Interviewer: A lone phenylalanine sits on a helix of our target, 50S ribosomal protein L29 from Planctomycetota, among polar and charged neighbours.

The target sequence is MLKDRSRIERQLTFSQQQLSVIEAKLETDGVTGKARTKNPVWRKLSAEHRQLRRRLYAVAALEKREADAAQRKADKANGVAAPVEA

The starting 84-residue minibinder is SSEVERMIQEIKDLMKKGDFEKAFDKLKELYVNHADSIDSIEEVEFLLNFALEELKKAGSKGEPYGPLIISTLVMLIQRKKEQQ

In silico complex, binder last:
Amino acid sequence: MLKDRSRIERQLTFSQQQLSVIEAKLETDGVTGKARTKNPVWRKLSAEHRQLRRRLYAVAALEKREADAAQRKADKANGVAAPVEA
Amino acid sequence: SSEVERMIQEIKDLMKKGDFEKAFDKLKELYVNHADSIDSIEEVEFLLNFALEELKKAGSKGEPYGPLIISTLVMLIQRKKEQQ
Repeated sequence: MLKDRSRIERQLTFSQQQLSVIEAKLETDGVTGKARTKNPVWRKLSAEHRQLRRRLYAVAALEKREADAAQRKADKANGVAAPVEA
Repeated sequence: SSEVERMIQEIKDLMKKGDFEKAFDKLKELYVNHADSIDSIEEVEFLLNFALEELKKAGSKGEPYGPLIISTLVMLIQRKKEQQ
């Protein structure tokens, strides 16, 4: 779980750096602003960055679900009633 | 390691074939997932020089992957130097 997050975070950091590199290359070539979004390599790198962000979000959501489930199991084993106590 | 040696050879072969997109994809995998398994900074420096020569031969056919490939190799060298 934490290992998976760390790997995705490394990939995300790399992806951001390479996106910056391609943007700098395009700017040197006179391609700026919205014109960058038409470059196929920029589009590929941008899509990969976006997918990694989605994966990181999904991992965080899964971790929360597992933590909540473990808490409920621990509460049940210890005889804790429903979340609201009178 | 033998996995790293295989990956480096594959990157070289792809660049020689002019497939700079796939070479970059494999180099990304090397950097992200296998950098700690690279024992020799000199091997990376050799790969950098190899890439420079192949990109020079390819000219515009390597664009825009040239900066991406070179940047990744420089980052890899820097990461290894920081580890010692």

How do they meet?

Designer: Binder helix 2 and helix 4 surround that phenylalanine, target F14, and helix 4 continues over target V21, I22, V41 and L45. Every structure and outcome here is computed, and none has been checked by experiment.

Interviewer: What does N33D do in binder helix 2?

Designer: It is predicted to be helpful. N33 only grazes target R7, whereas aspartate forms salt bridges with R7 and R10. A negative charge of nearly the same shape probably suits this positive patch. This mutant becomes the working design.

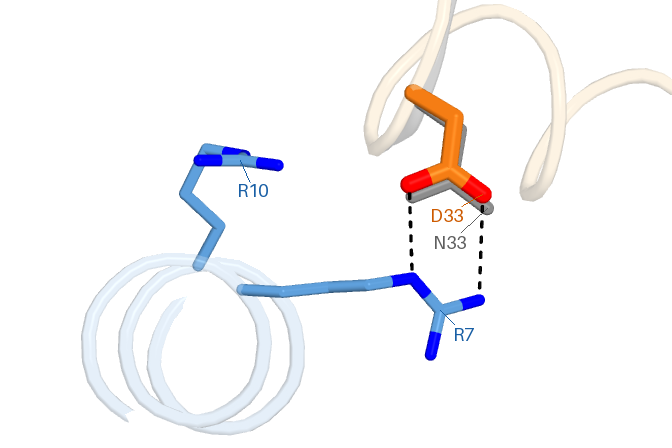
N33D beside target R7 and R10, with the old side chain gray, the new one orange and target residues blue. Throughout, dashed lines are the polar contacts of just the one model drawn; the discussion ignores those that don't recur across predictions.

Interviewer: And S37D, further along that helix?

Designer: Predicted binding is about the same. Neither residue keeps a contact with the target, so the added charge has no partner there. S37 stays.

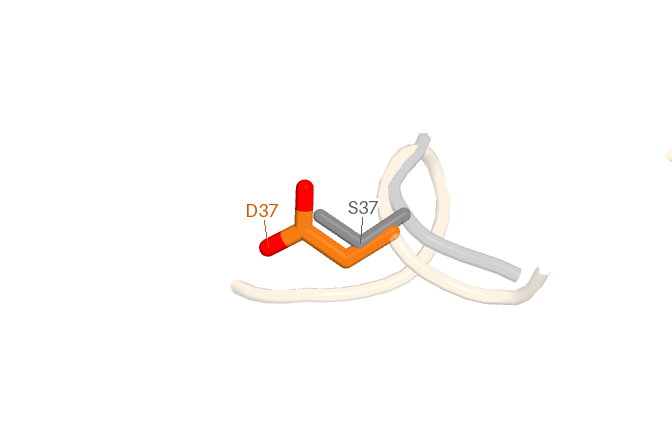
S37D, with no target residue near enough to draw.

Interviewer: What about K28L, also in helix 2?

Designer: This mutant is expected to be a weaker binder. Lysine lies against target F14 and pairs its charged tip with target E48. Leucine keeps only the F14 contact, and binder V32 slips off that ring. The position seems to suit a chain that is both greasy and charged, so K28 stays.

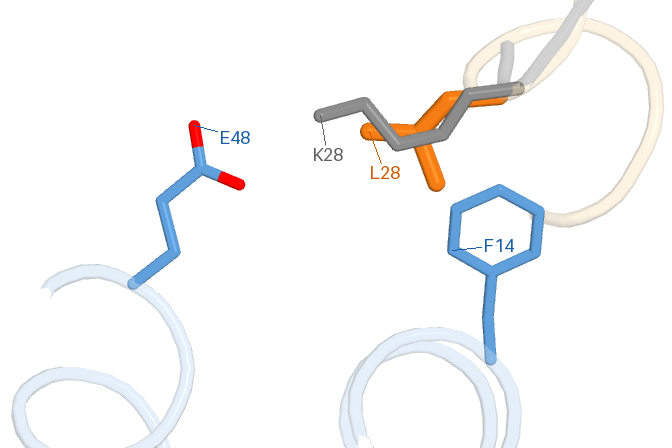
K28L with target F14 and E48.

Interviewer: How does V32A fare?

Designer: It is predicted to bind worse. Valine rests on target Q11 and F14, while its backbone hydrogen-bonds to R10. Alanine merely brushes R10 and Q11, and binder F24 also loses F14. It is probably too small to fill the space, and V32 is kept.

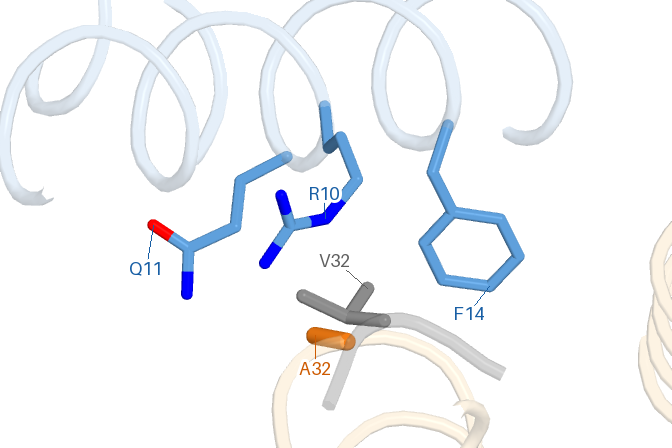
V32A with target R10, Q11 and F14.

Interviewer: What happens with F24I in the same helix?

Designer: The mutation is predicted to be harmless, though no improvement. Phenylalanine leans on target F14 and Q18, which isoleucine hardly reaches. Binder D25 and K28 lose their salt bridges, while V32 trades F14 for R10 and L68 gains a backbone hydrogen bond to Q18. Those gains may offset the losses. F24 stays.

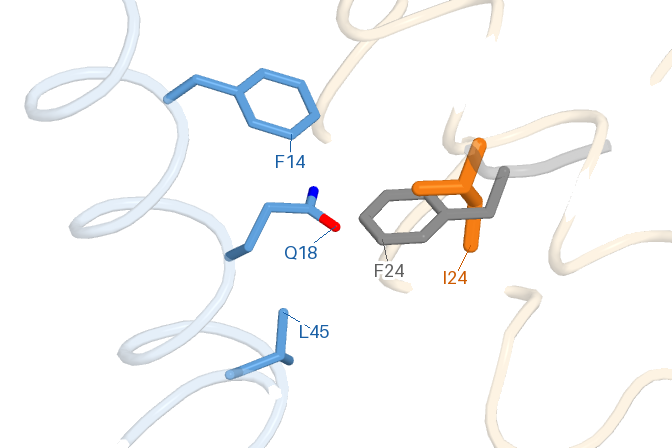
F24I with target F14, Q18 and L45.

Interviewer: Over in helix 4, what does L68F do?

Designer: It is expected to be a far weaker binder. Leucine sits among target Q18, V21 and L45. Phenylalanine touches these plus I22 and V41, but binder E63 loses target K25. Touching more need not mean fitting better: the rigid ring may be too bulky for this hollow. L68 remains.

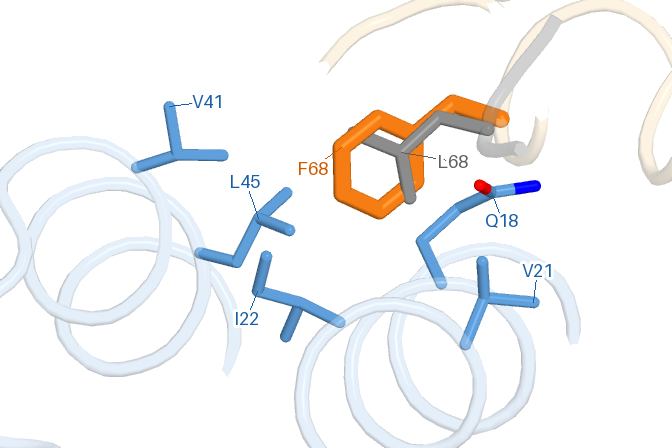
L68F with target Q18, V21, I22, V41 and L45.

Interviewer: And K17A, in helix 1?

Designer: The prediction hardly moves. Neither side chain engages the target, and although binder F24 picks up target L45 and L68 picks up I22, no benefit follows. The working design is unchanged.

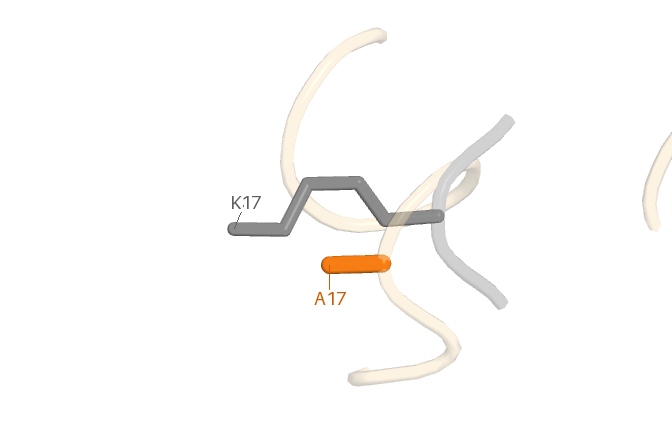
K17A, with no target residue within drawing range.

Interviewer: What about S71I, in helix 4?

Designer: That is predicted to be harmful. Both residues touch target V21, but with isoleucine, binder M75 loses F14 and E63 no longer lies against K25. The larger, branched side chain may prop the helix away from the target, so serine stays.

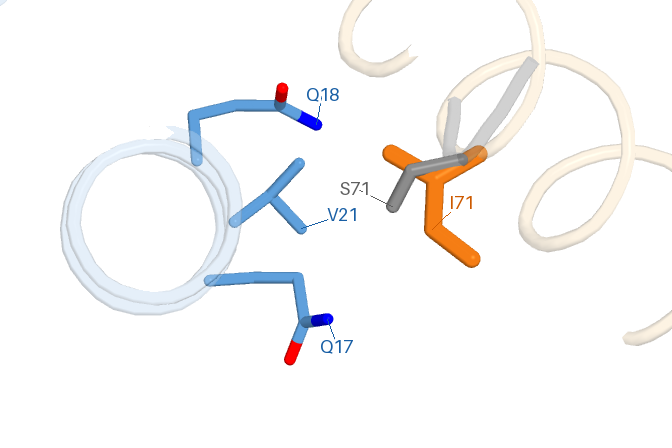
S71I with target Q17, Q18 and V21.

Interviewer: Returning to helix 2, how does D33T do?

Designer: It is predicted to bind worse. The salt bridges to target R7 and R10 vanish, and threonine finds no lasting contact. Together with the earlier asparagine, this suggests that polarity alone cannot replace the charge. D33 is retained.

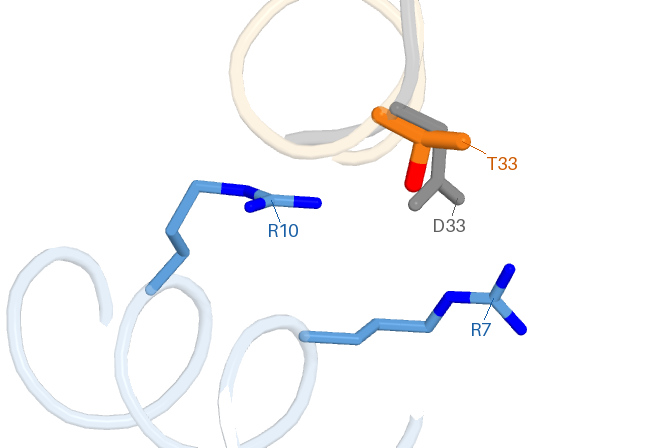
D33T with target R7 and R10.

Interviewer: What comes of P64L+P67N, both in helix 4?

Designer: A stronger binder is expected. Leucine covers target I22 and V41, as proline does, and asparagine takes over the contact with K25. Binder L68 also gains I22. Replacing prolines restores backbone hydrogen-bond donors and may let the helix settle better, but neither mutation can take the credit alone. Both enter the working design.

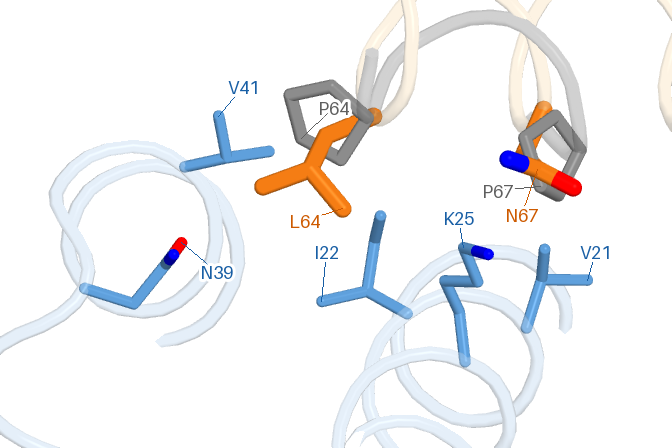
P64L+P67N with target V21, I22, K25, N39 and V41.

Interviewer: And L68V+T72N, in the same helix?

Designer: The pair is predicted to be harmful. Valine gives up target Q18, V21, I22 and L45, touching only V41. Asparagine keeps F14 but lacks threonine's hydrogen bond to Q18, and binder L64 loses I22. Lost packing, the lost bond or both could be responsible. Neither mutation is kept.

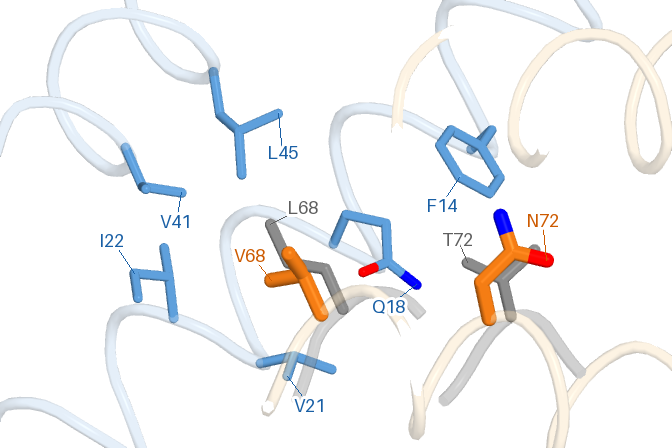
L68V+T72N with target F14, Q18, V21, I22, V41 and L45.

Interviewer: How about Y65M, also in helix 4?

Designer: Predicted binding is worse. Both side chains rest on target V41, and the only other change takes binder D25 away from the like-charged target E48. The contacts do not explain the decline. Y65 stays.

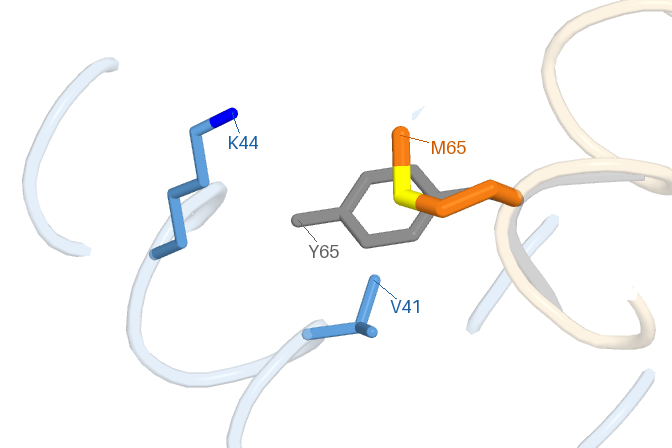
Y65M with target V41 and K44.

Interviewer: What does E5A do in helix 1?

Designer: It is predicted to make little difference. Glutamate and alanine both stay clear of the target, so E5 is left in place.

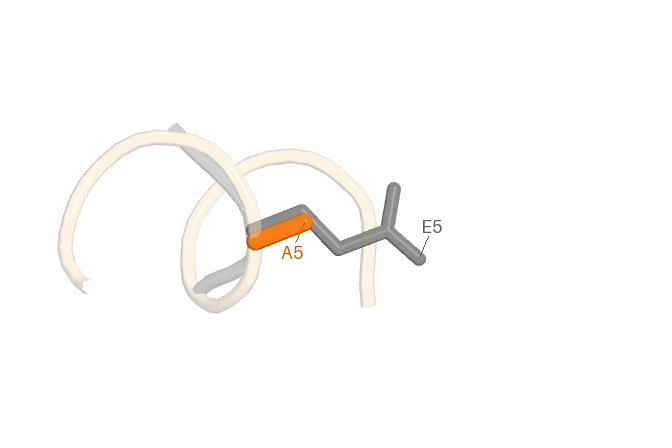
E5A, with no target residue close enough to show.

Interviewer: And M75K, in helix 4?

Designer: This one is expected to be a weaker binder. Methionine spans target F14 and Q17. Lysine holds only Q17, and binder T72 loses its hydrogen bond to Q18. An uncharged, flexible chain probably suits this side of the ring better, and M75 remains.

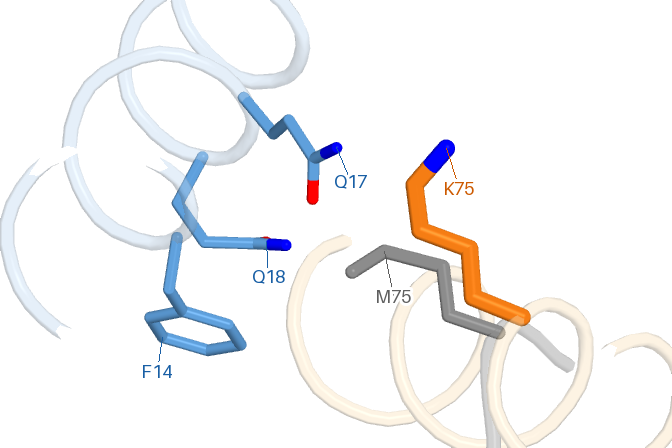
M75K with target F14, Q17 and Q18.

Interviewer: What happens with V32P+D33S in helix 2?

Designer: It is predicted to bind far worse, and no reliable bound arrangement emerges, so the new contacts are unknown. In the working design, V32 touches target F14 and hydrogen-bonds to R10, while D33 pairs with R7 and R10. Proline may distort the helix and serine removes the charge, but their shares cannot be separated. Both are dropped.

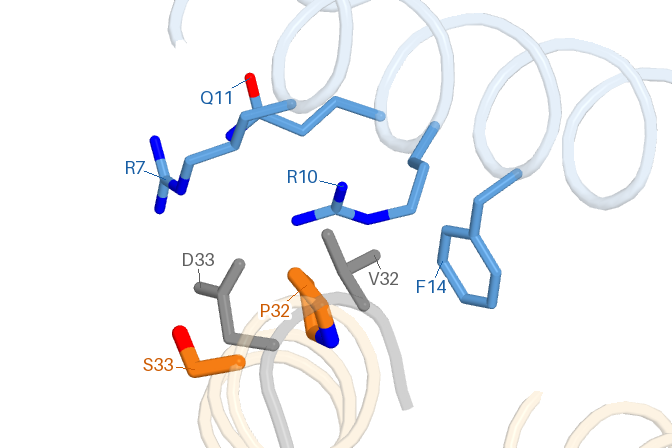
V32P+D33S laid onto the earlier design's pose, with target R7, R10, Q11 and F14.

Interviewer: How does E63A fare in helix 4?

Designer: It is predicted to be harmless, without any gain. Glutamate lies against target K25 and forms a salt bridge with it, but also sits near the like-charged target D29. Alanine gives up both, while binder L64 picks up K25. Attraction and repulsion may roughly cancel here. E63 stays.

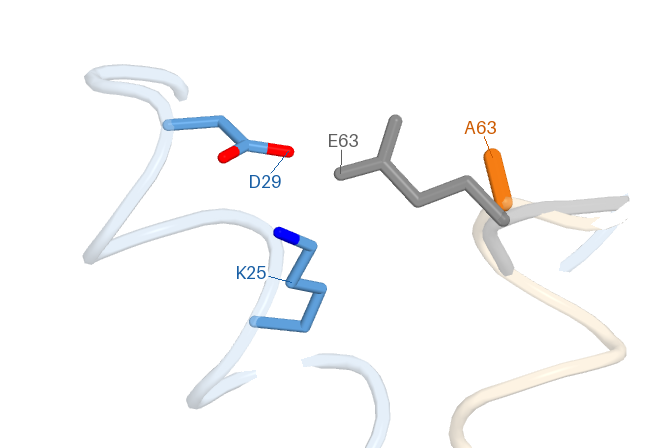
E63A with target K25 and D29.

Interviewer: And reversing the charge, with E63R?

Designer: Again, predicted binding is about level. Arginine loses K25 and forms no stable pair with D29. With negative, neutral and positive residues faring alike, this position appears to contribute little. The working design keeps glutamate.

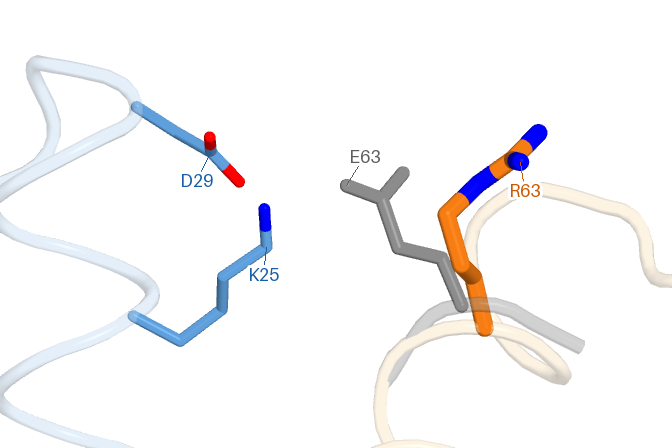
E63R with target K25 and D29.

Interviewer: What does N67V do in that helix?

Designer: It is predicted to bind better, and it is carried forward. Both residues lie against target K25, so the contacts alone do not show why. Plausibly, nonpolar valine suits the hydrocarbon stem of that lysine better than an amide does.

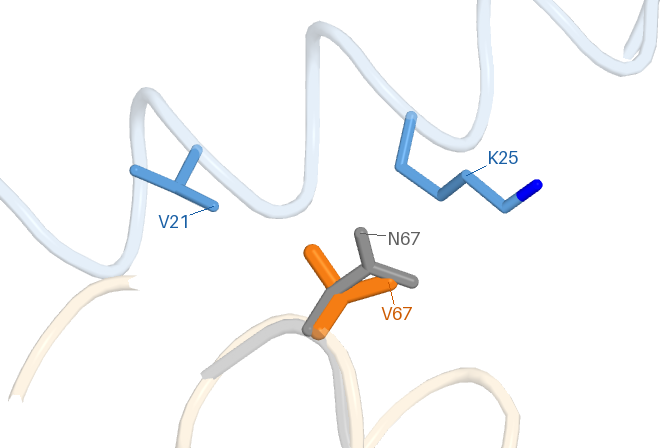
N67V with target V21 and K25.

Interviewer: Which design comes out best overall?

Designer: That last mutant, which is N33D+P64L+P67V relative to the start. It is expected to be a far stronger binder than the starting design, and its interface is modelled with confidence.

Its sequence is SSEVERMIQEIKDLMKKGDFEKAFDKLKELYVDHADSIDSIEEVEFLLNFALEELKKAGSKGELYGVLIISTLVMLIQRKKEQQ

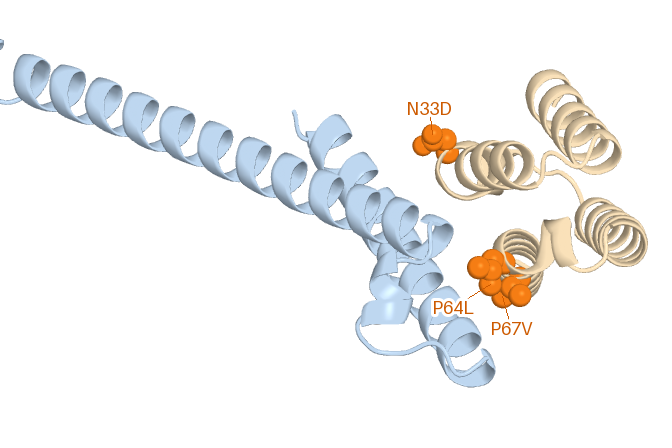
The final complex, with the target pale blue, the binder pale orange and side chains that differ from the start as orange spheres.

Interviewer: So what does this target want from a binder?

Designer: The predictions favor a negative charge at binder position 33, facing target R7 and R10, and close packing around target F14 from binder V32, M75 and K28, whose tip also reaches target E48. Along helix 4 they favor leucine at 68 in the nonpolar hollow, a small residue at 71, tyrosine over methionine at 65, and valine at 67 against target K25. L64 and the hydrogen-bonding T72 belong to the favored design, though neither is examined alone.

Binder positions 5, 17, 24, 37 and 63 tolerate the substitutions tried. The predictions argue against extra bulk at 68 or 71, shrinking 32, putting lysine at 75, and removing the charge at 28 or 33.